Target: ribosomal processing cysteine protease Prp from Fusobacteriaceae.

Target sequence: MTEVVIIRKEGRIVFFSAEGHAGFAEHGEDIVCAALSTALQFPIAHLDEVLDIVPRYEISEDGLLKVDFRGVDLKGNDRELNVLLEMMYLTVKQLAREYSEFIKLVEKEEK

Starting nanobody sequence: QVQLVESGGGLVQPGRSLRLSCAASGYGSFFVDRAWYRQAPGKQRELVASILSRRNTPYADSVKGRFTISRDNGKNTVYLQMNSLKPEDTAVYYCNVDFGGYWGQGTQVTVSS

Structure prediction before any mutation:
């Protein structure tokens, strides 16, 4: 079971995380794992090169990914970043609906 | 299909250097993240270094200033340059992509007199 957390502040995604990602890569669900991973990585894969944004990024030995934009200089590319993150969110939301035994999506609002 | 092949491990004396390589193939070449973990006998596996981009390369405190993670985009290969090796660096080193999703088989690094 992979749990994806999305945190919004004032309508914009400011943080996302994924945990437990290794659980379904073993057998029969490799395409689900690849699809989720592609969706999660898309908005950050070339973010530094394309938008000059360097988010806070953390992984752990348990396969945790955290990506945090709070307090990060967005270089005036707030709108572009928001588009990328919302496209990722809608893709993950659909995957979680279709593969609810493997993906759990949690949405939170700050303040 | 995701395949990760580590190489470059070995037995070296303290103070020496080794360079580990990990080549990703199959769908693994599309994952952006790369990480090195290590596991010493009787210990939990720990993150050594990861790379998302040129400016986003976190390191474990125990290796900062001694180890450098880098990548060759043309070869889908990530490297770990390990300088000033110490006995406490002795471990099996594992390549990882997709934030814990896929692992290589590991390469042994032994630092001993």
């Amino acid at each position: 079971m992979t749990e994806v957390v999305i945190i919004r502040k004032e309508g914009r995604i400011v943080f996302f995380s994924a945990e437990g990602h290794a659980g379904f890569a073993e057998h029969g669900e490799d395409i689900v794992c690849a699809a989720l991973s592609t969706a999660l990585q898309f908005p950050i894969a070339h973010l530094d090169e394309v938008l000059d944004i360097v988010p806070r990024y953390e992984i752990s030995e348990d396969g945790l990914l955290k990506v945090d934009f709070r307090g990060v200089d967005l270089k005036g590319n707030d709108r572009e970043l928001n588009v990328l993150l919302e496209m990722m969110y809608l893709t993950v939301k659909q995957l979680a609906r279709e593969y609810s035994e493997f993906i759990k999506l949690v949405e939170k609002e700050e303040k | 299909q995701v395949q990760l092949v580590e190489s470059g491990g070995g037995l070296v004396q303290p103070g020496r250097s080794l360079r580990l390589s990990c080549a990703a193939s199959g769908y693994g070449s599309f994952f952006v993240d790369r990480a090195w973990y290590r596991q010493a006998p009787g210990k939990q596996r720990e993150l050594v270094a990861s790379i998302l981009s040129r400016r986003n390369t976190p390191y474990a405190d125990s290796v900062k200033g001694r180890f450098t993670i880098s990548r060759d985009n043309g070869k889908n290969t990530v490297y770990l340059q390990m300088n000033s090796l110490k006995p406490e660096d002795t471990a099996v080193y594992y390549c990882n992509v997709d934030f814990g999703g896929y692992w290589g088989q590991g390469t042994q690094v032994t630092v001993s007199s």

All structures and binding outcomes described here are computed predictions, not measurements.

## Variant 1: D33I and F99R

Together, D33I and F99R give a large predicted gain over the starting design. In CDR1, Asp33 hydrogen bonds to target Gln41, whereas Ile33 bonds to it through the backbone and adds nonpolar contact with target Tyr57 and Ile59. In CDR3, Phe99 lies against target Ile59 and Leu65, whereas Arg99 runs along target Gly63, Leu64 and Leu65 and hydrogen bonds to Ser37 and Gly63. Either substitution could account for the gain, and both enter the working design.

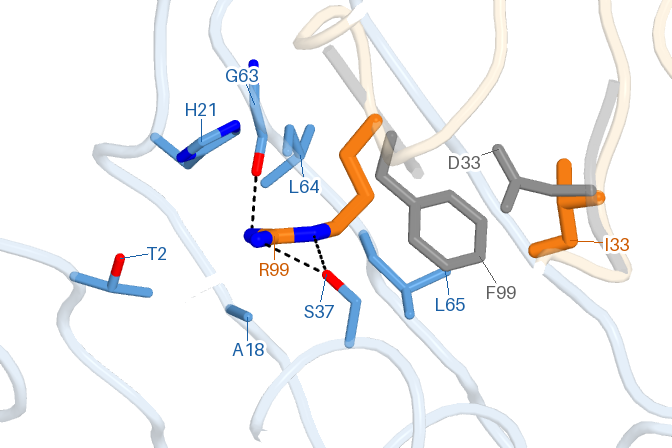
F99R and D33I near target Ser37, Gly63, Leu64 and Leu65, with old side chains gray, new ones orange and target residues blue. Only one of the repeated predictions is pictured each time, with dashes for its possible hydrogen bonds; some don't hold up in repeat predictions, and the text doesn't count them.

## Variant 2: L52E and G101Q

With L52E in CDR2 and G101Q in CDR3, the nanobody is a much poorer predicted binder than the working design. Leu52 covers target Ile44 and Tyr57, while Gly101 only grazes target His21. The variant cannot be placed reliably, so its contacts are unknown, but a carboxylate plausibly suits the nonpolar patch poorly.

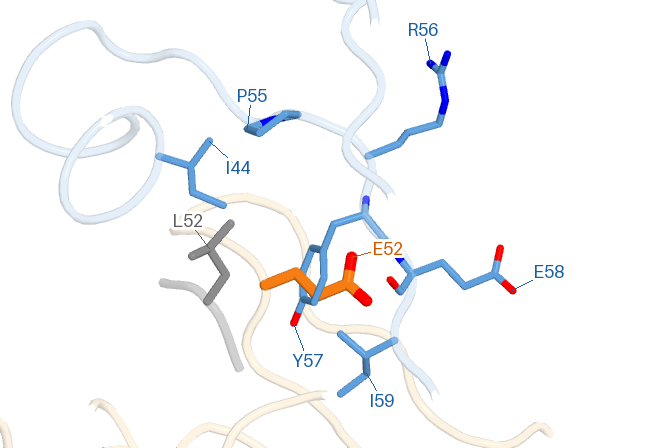
L52E, overlaid on the earlier design's pose, near target Ile44, Tyr57 and Ile59.

## Variant 3: N56D and G100R

N56D and G100R come out far behind in the prediction. In CDR2, Asp56 stays against target Val54 and Tyr57 but loses the hydrogen bond from Asn56 to the target Pro55 backbone, probably because aspartate lacks a side-chain donor. In CDR3, Gly100 skims target Ser60 and Glu61, whereas Arg100 meets target Ala34. The whole binder also shifts, obscuring the cause.

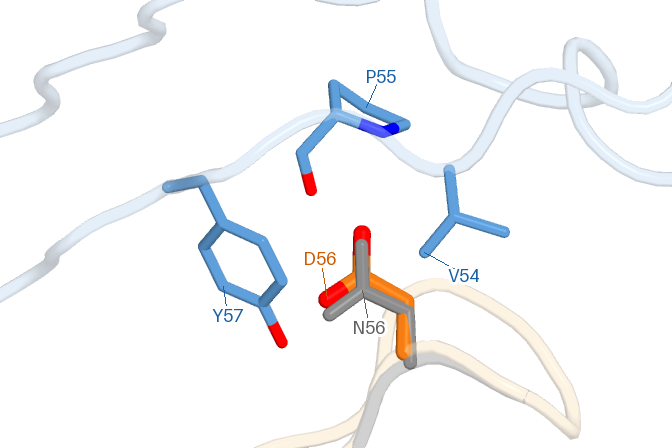
N56D beside target Val54, Pro55 and Tyr57.

## Variant 4: F31T and D98W

F31T with D98W is predicted to improve binding. In CDR1, Thr31 gives up the contact of Phe31 with target Ser37 and only brushes target Gln41. In CDR3, Asp98 hydrogen bonds to target Ser37, whereas Trp98 nestles among target Ala18, Ser37, Leu40, Gln41, Ile59 and Leu65 and bonds to the Gly63 and Leu64 backbones. Filling this largely nonpolar pocket is the likely benefit, although neither substitution is tested alone. Both join the working design.

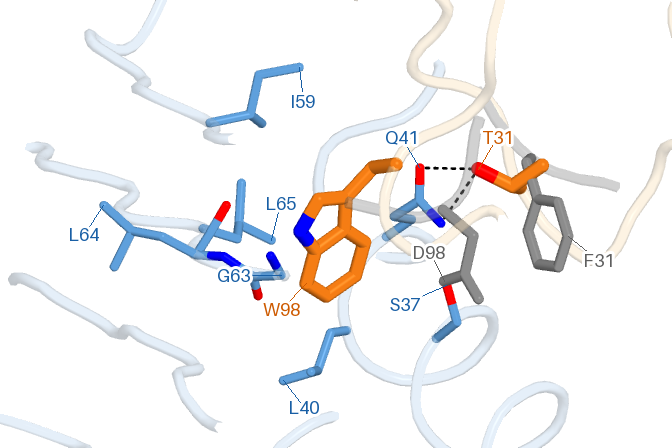
D98W and F31T with target Ser37, Leu40, Gln41, Ile59 and Leu65.

## Variant 5: I33T and N56I

A large predicted loss follows from I33T and N56I. No dependable bound arrangement emerges, so there are no new contacts to interpret. Threonine offers less nonpolar surface than Ile33 to target Tyr57 and Ile59, and isoleucine cannot reproduce the Asn56 hydrogen bond to target Pro55. Either may matter.

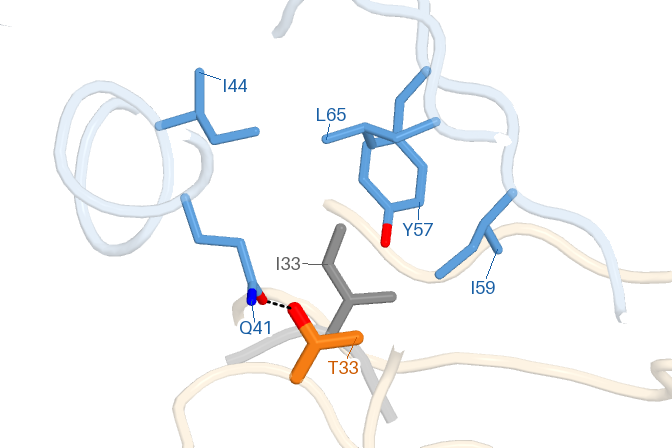
I33T near target Gln41, Tyr57 and Ile59.

## Variant 6: S53E and R54N

The CDR2 substitutions S53E and R54N are predicted to impair binding severely. Ser53 hydrogen bonds to target Asp48. Glu53 bonds to the backbone of target Leu47, Asp48 and Glu49, but repulsion from the two acidic residues may outweigh these additions. Asn54 loses the faint contact of Arg54 with target Asp48, and binder Trp98 parts from target Leu40.

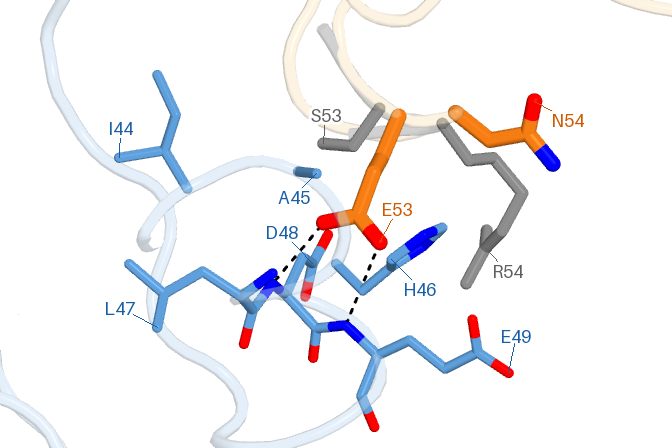
S53E and R54N beside target His46, Leu47, Asp48 and Glu49.

## Variant 7: I33N and P58A

Combining I33N with P58A yields a much poorer predicted binder. Asn33 hydrogen bonds to target Tyr57 but lacks the nonpolar contacts of Ile33 and its backbone bond to target Gln41. In CDR2, Ala58 loses the contact of Pro58 with target Tyr57, and binder Ser50 and Ile51 release that residue too. A new polar bond apparently cannot replace the enclosure of this tyrosine.

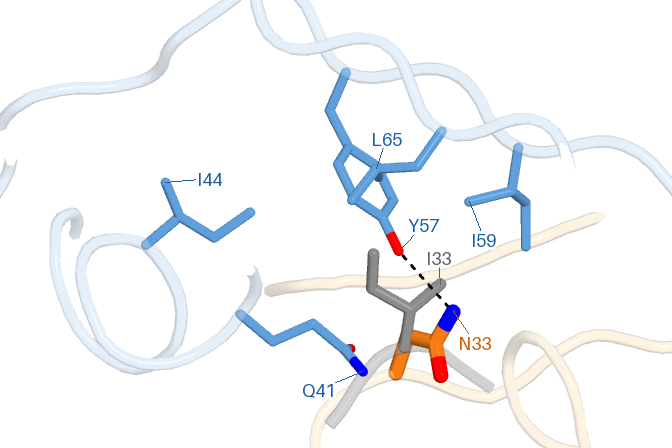
I33N with target Gln41, Tyr57 and Ile59.

## Variant 8: I33M and N56L

The variant carrying I33M and N56L falls far behind in the prediction. Met33 still reaches target Gln41 and Ile59, but no longer Tyr57. Leu56 lies along target Val54, Pro55 and Tyr57 without the asparagine's hydrogen bond, and binder Ser50 and Ile51 again lose target Tyr57. Hydrophobicity alone seems insufficient at this pair of positions.

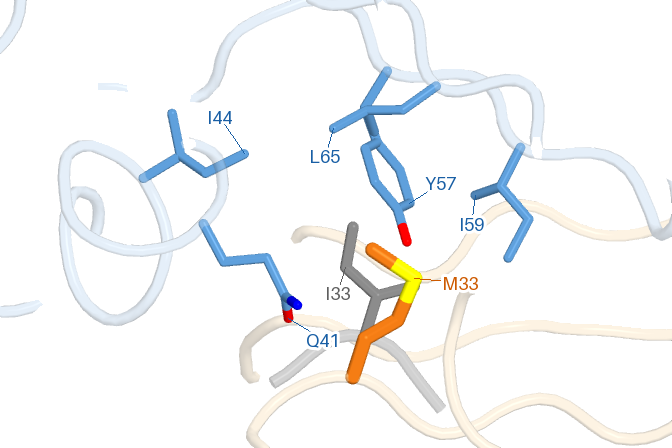
I33M near target Gln41, Tyr57 and Ile59.

## Variant 9: R55H and N56G

R55H and N56G, both in CDR2, produce a large predicted loss. Arg55 forms salt bridges with target Asp48 and Asp52. The shorter, mostly neutral His55 forms neither, though it hydrogen bonds to target Asp48 and still touches Val54. Gly56 keeps none of the Asn56 contacts. A new backbone bond from binder Thr57 to target Tyr57 appears not to compensate.

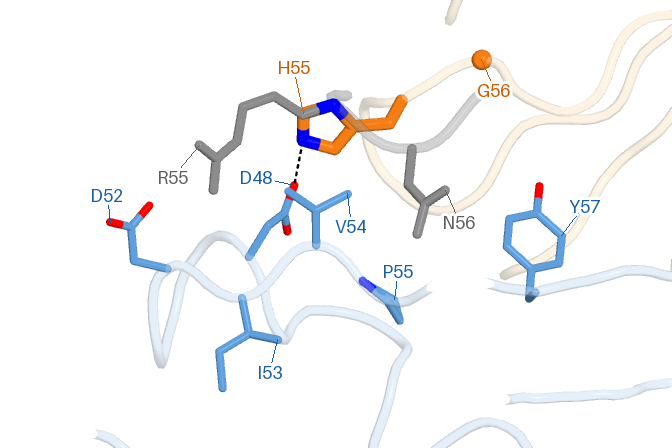
R55H and N56G with target Asp48, Asp52, Val54 and Pro55.

## Variant 10: R54N and N56Y

R54N paired with N56Y comes out behind in the prediction. Asn54 again makes no lasting contact. Tyr56 rests on target Arg56 and Tyr57, giving up target Val54 and the bond to Pro55. The salt bridge from framework Arg45 to target Glu61 also disappears, so the cost may be spread across the interface.

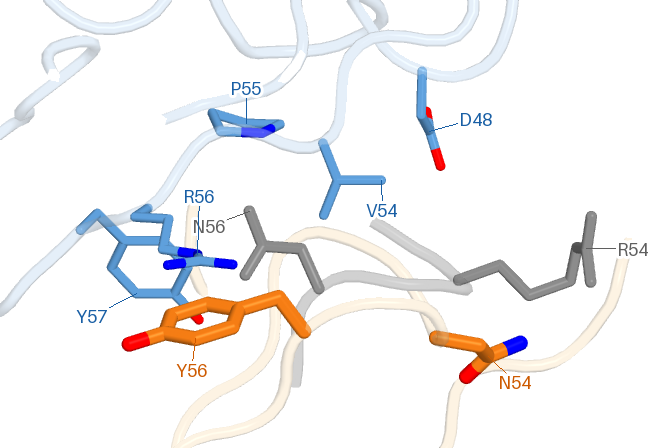
N56Y and R54N near target Asp48, Pro55, Arg56 and Tyr57.

## Variant 11: V32A and I51V

V32A in CDR1 and I51V in CDR2 leave predicted binding essentially unchanged. Like Val32, Ala32 touches target Gln41 and Ala45 and bonds to the glutamine through its backbone. Val51 preserves the backbone bond to target Tyr57. Reliance on the main chain probably explains why smaller side chains are tolerated. The working design keeps Val32 and Ile51.

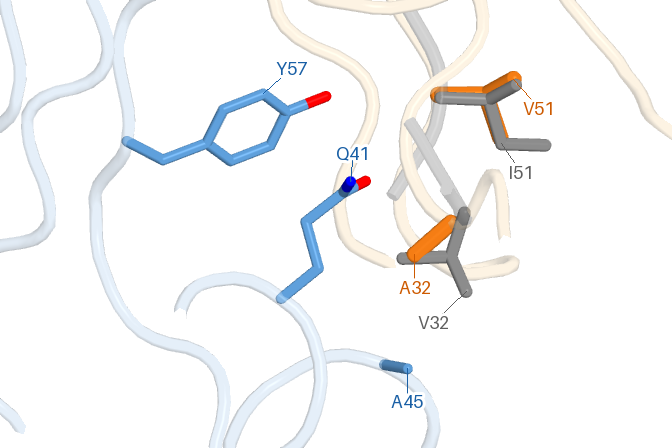
V32A and I51V with target Gln41, Ala45 and Tyr57.

## Variant 12: I51L and R99E

I51L and R99E are predicted to impair binding greatly. Leu51 lacks the backbone bond of Ile51 and hardly reaches target Tyr57. Arg99 in the working design hydrogen bonds to target Thr2, whereas Glu99 bonds to target Ser37. Binder Ser50 also loses target Ile59, and binder Arg55 loses target Val54, suggesting that CDR2 sits less snugly.

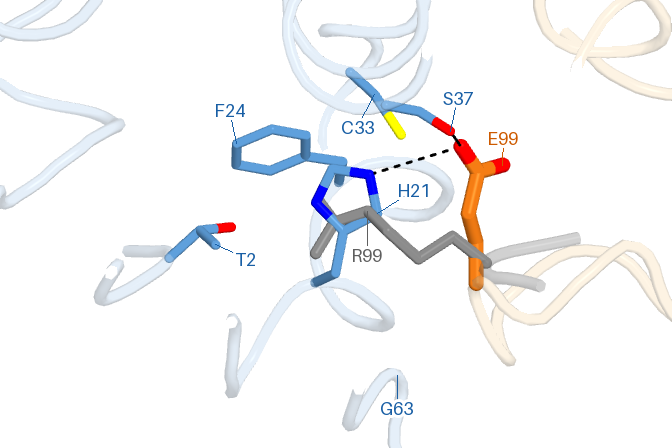
R99E near target Thr2, His21 and Ser37.

## Variant 13: S53Y and R55K

S53Y and R55K make a far poorer predicted binder. Tyr53 trades the serine's hydrogen bond to target Asp48 for contact with target His46. Lys55 remains positive but loses the arginine's salt bridges to target Asp48 and Asp52. Charge alone may be insufficient, or the bulky tyrosine may displace the loop.

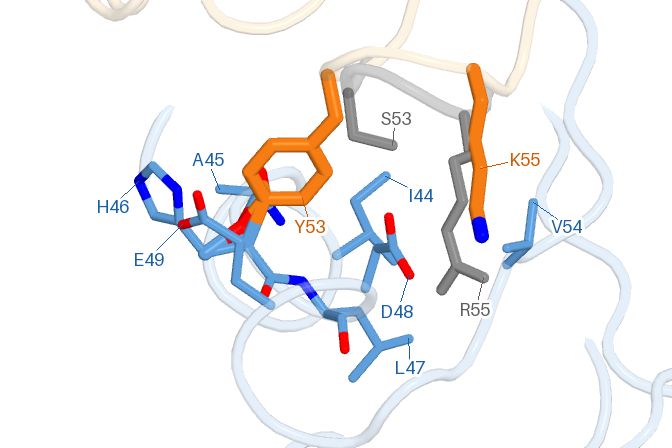
R55K and S53Y beside target His46, Asp48 and Val54.

## Variant 14: I33P and R99W

For I33P with R99W, the predicted loss is large. Pro33 touches target Gln41 and Tyr57 but loses Ile59 and the backbone bond to Gln41, consistent with proline having no amide hydrogen. Trp99 lies against target Thr2, His21 and Ser37 without the arginine's hydrogen bond.

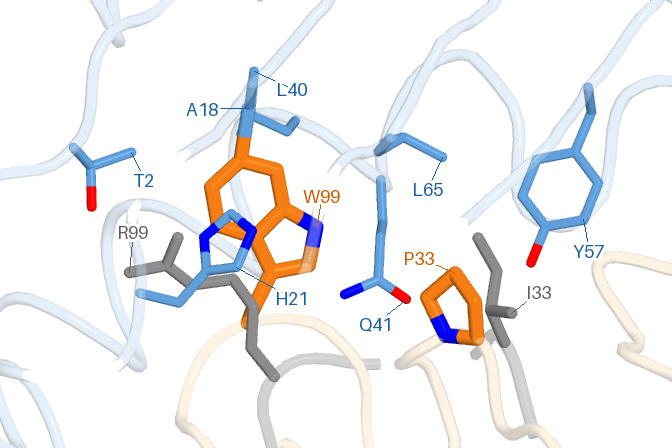
R99W and I33P with target Thr2, His21, Gln41 and Tyr57.

## Variant 15: R54Y and N56R

The prediction puts R54Y with N56R far behind the working design. Tyr54 forms no persistent contact where Arg54 grazes target Asp48. Arg56 retains only target Val54, losing Tyr57 and the bond to Pro55, which may explain the decline. Framework Leu47 also separates from target Ile59.

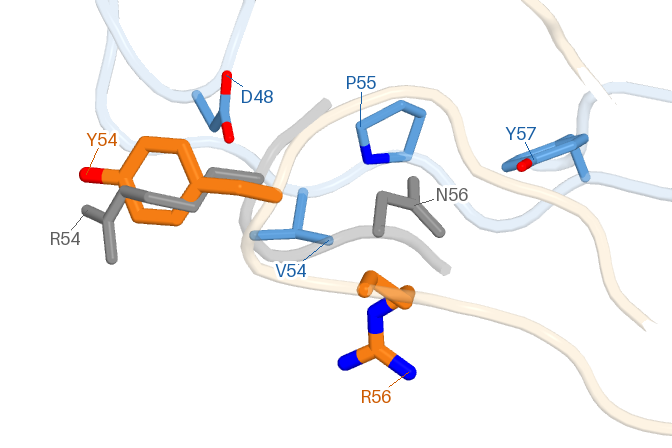
N56R and R54Y near target Asp48, Val54, Pro55 and Tyr57.

## Variant 16: R55P and R99Y

R55P and R99Y sharply impair predicted binding. Binder Pro55 loses all the arginine's contacts, and neighboring Asn56 detaches from target Pro55 and Tyr57. Tyr99 keeps a hydrogen bond to target Thr2 and adds contact with Cys33 and Ser37, so CDR2 is the more plausible, though unproven, source of the loss.

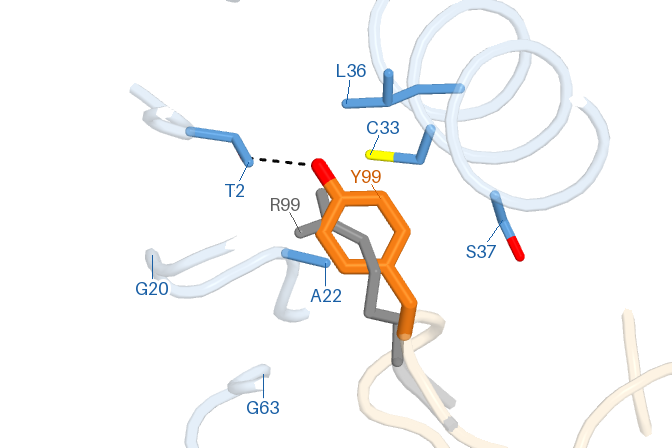
R99Y beside target Thr2, Cys33 and Ser37.

## Final design

Variant 4, carrying F31T, D33I, D98W and F99R, is the best overall. It is a far better predicted binder than the starting design, and its interface is modelled with confidence.

Final sequence: QVQLVESGGGLVQPGRSLRLSCAASGYGSFTVIRAWYRQAPGKQRELVASILSRRNTPYADSVKGRFTISRDNGKNTVYLQMNSLKPEDTAVYYCNVWRGGYWGQGTQVTVSS

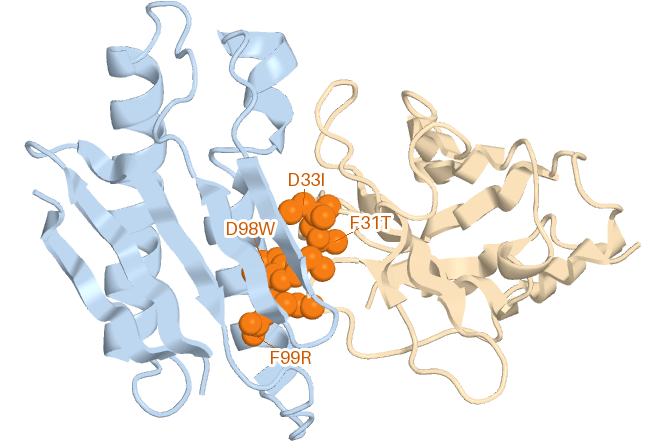
The final complex, with the target pale blue, the binder pale orange and side chains that differ from the start as orange spheres.

## What the target wants from a binder

Because substitutions come in pairs, preferences at single positions are inferences. The predictions favor a large aromatic, Trp98, in the pocket lined by target Leu40, Ile59 and Leu65, with Arg99 as a hydrogen bond donor alongside. They also favor nonpolar Ile33, Leu52 and Pro58 around target Tyr57. Further along CDR2, they prefer small, polar Ser53 at target Asp48, Arg55 bridging target Asp48 and Asp52, and Asn56 bonding to the target Pro55 backbone.

Binder positions 32 and 51 tolerate smaller side chains with their backbone bonds intact. The predictions disfavor variants that put acids at binder positions 52 or 53, replace Ile33, Arg55, Asn56 or Arg99 with any alternative tried, or loosen the hold of CDR2 on target Tyr57.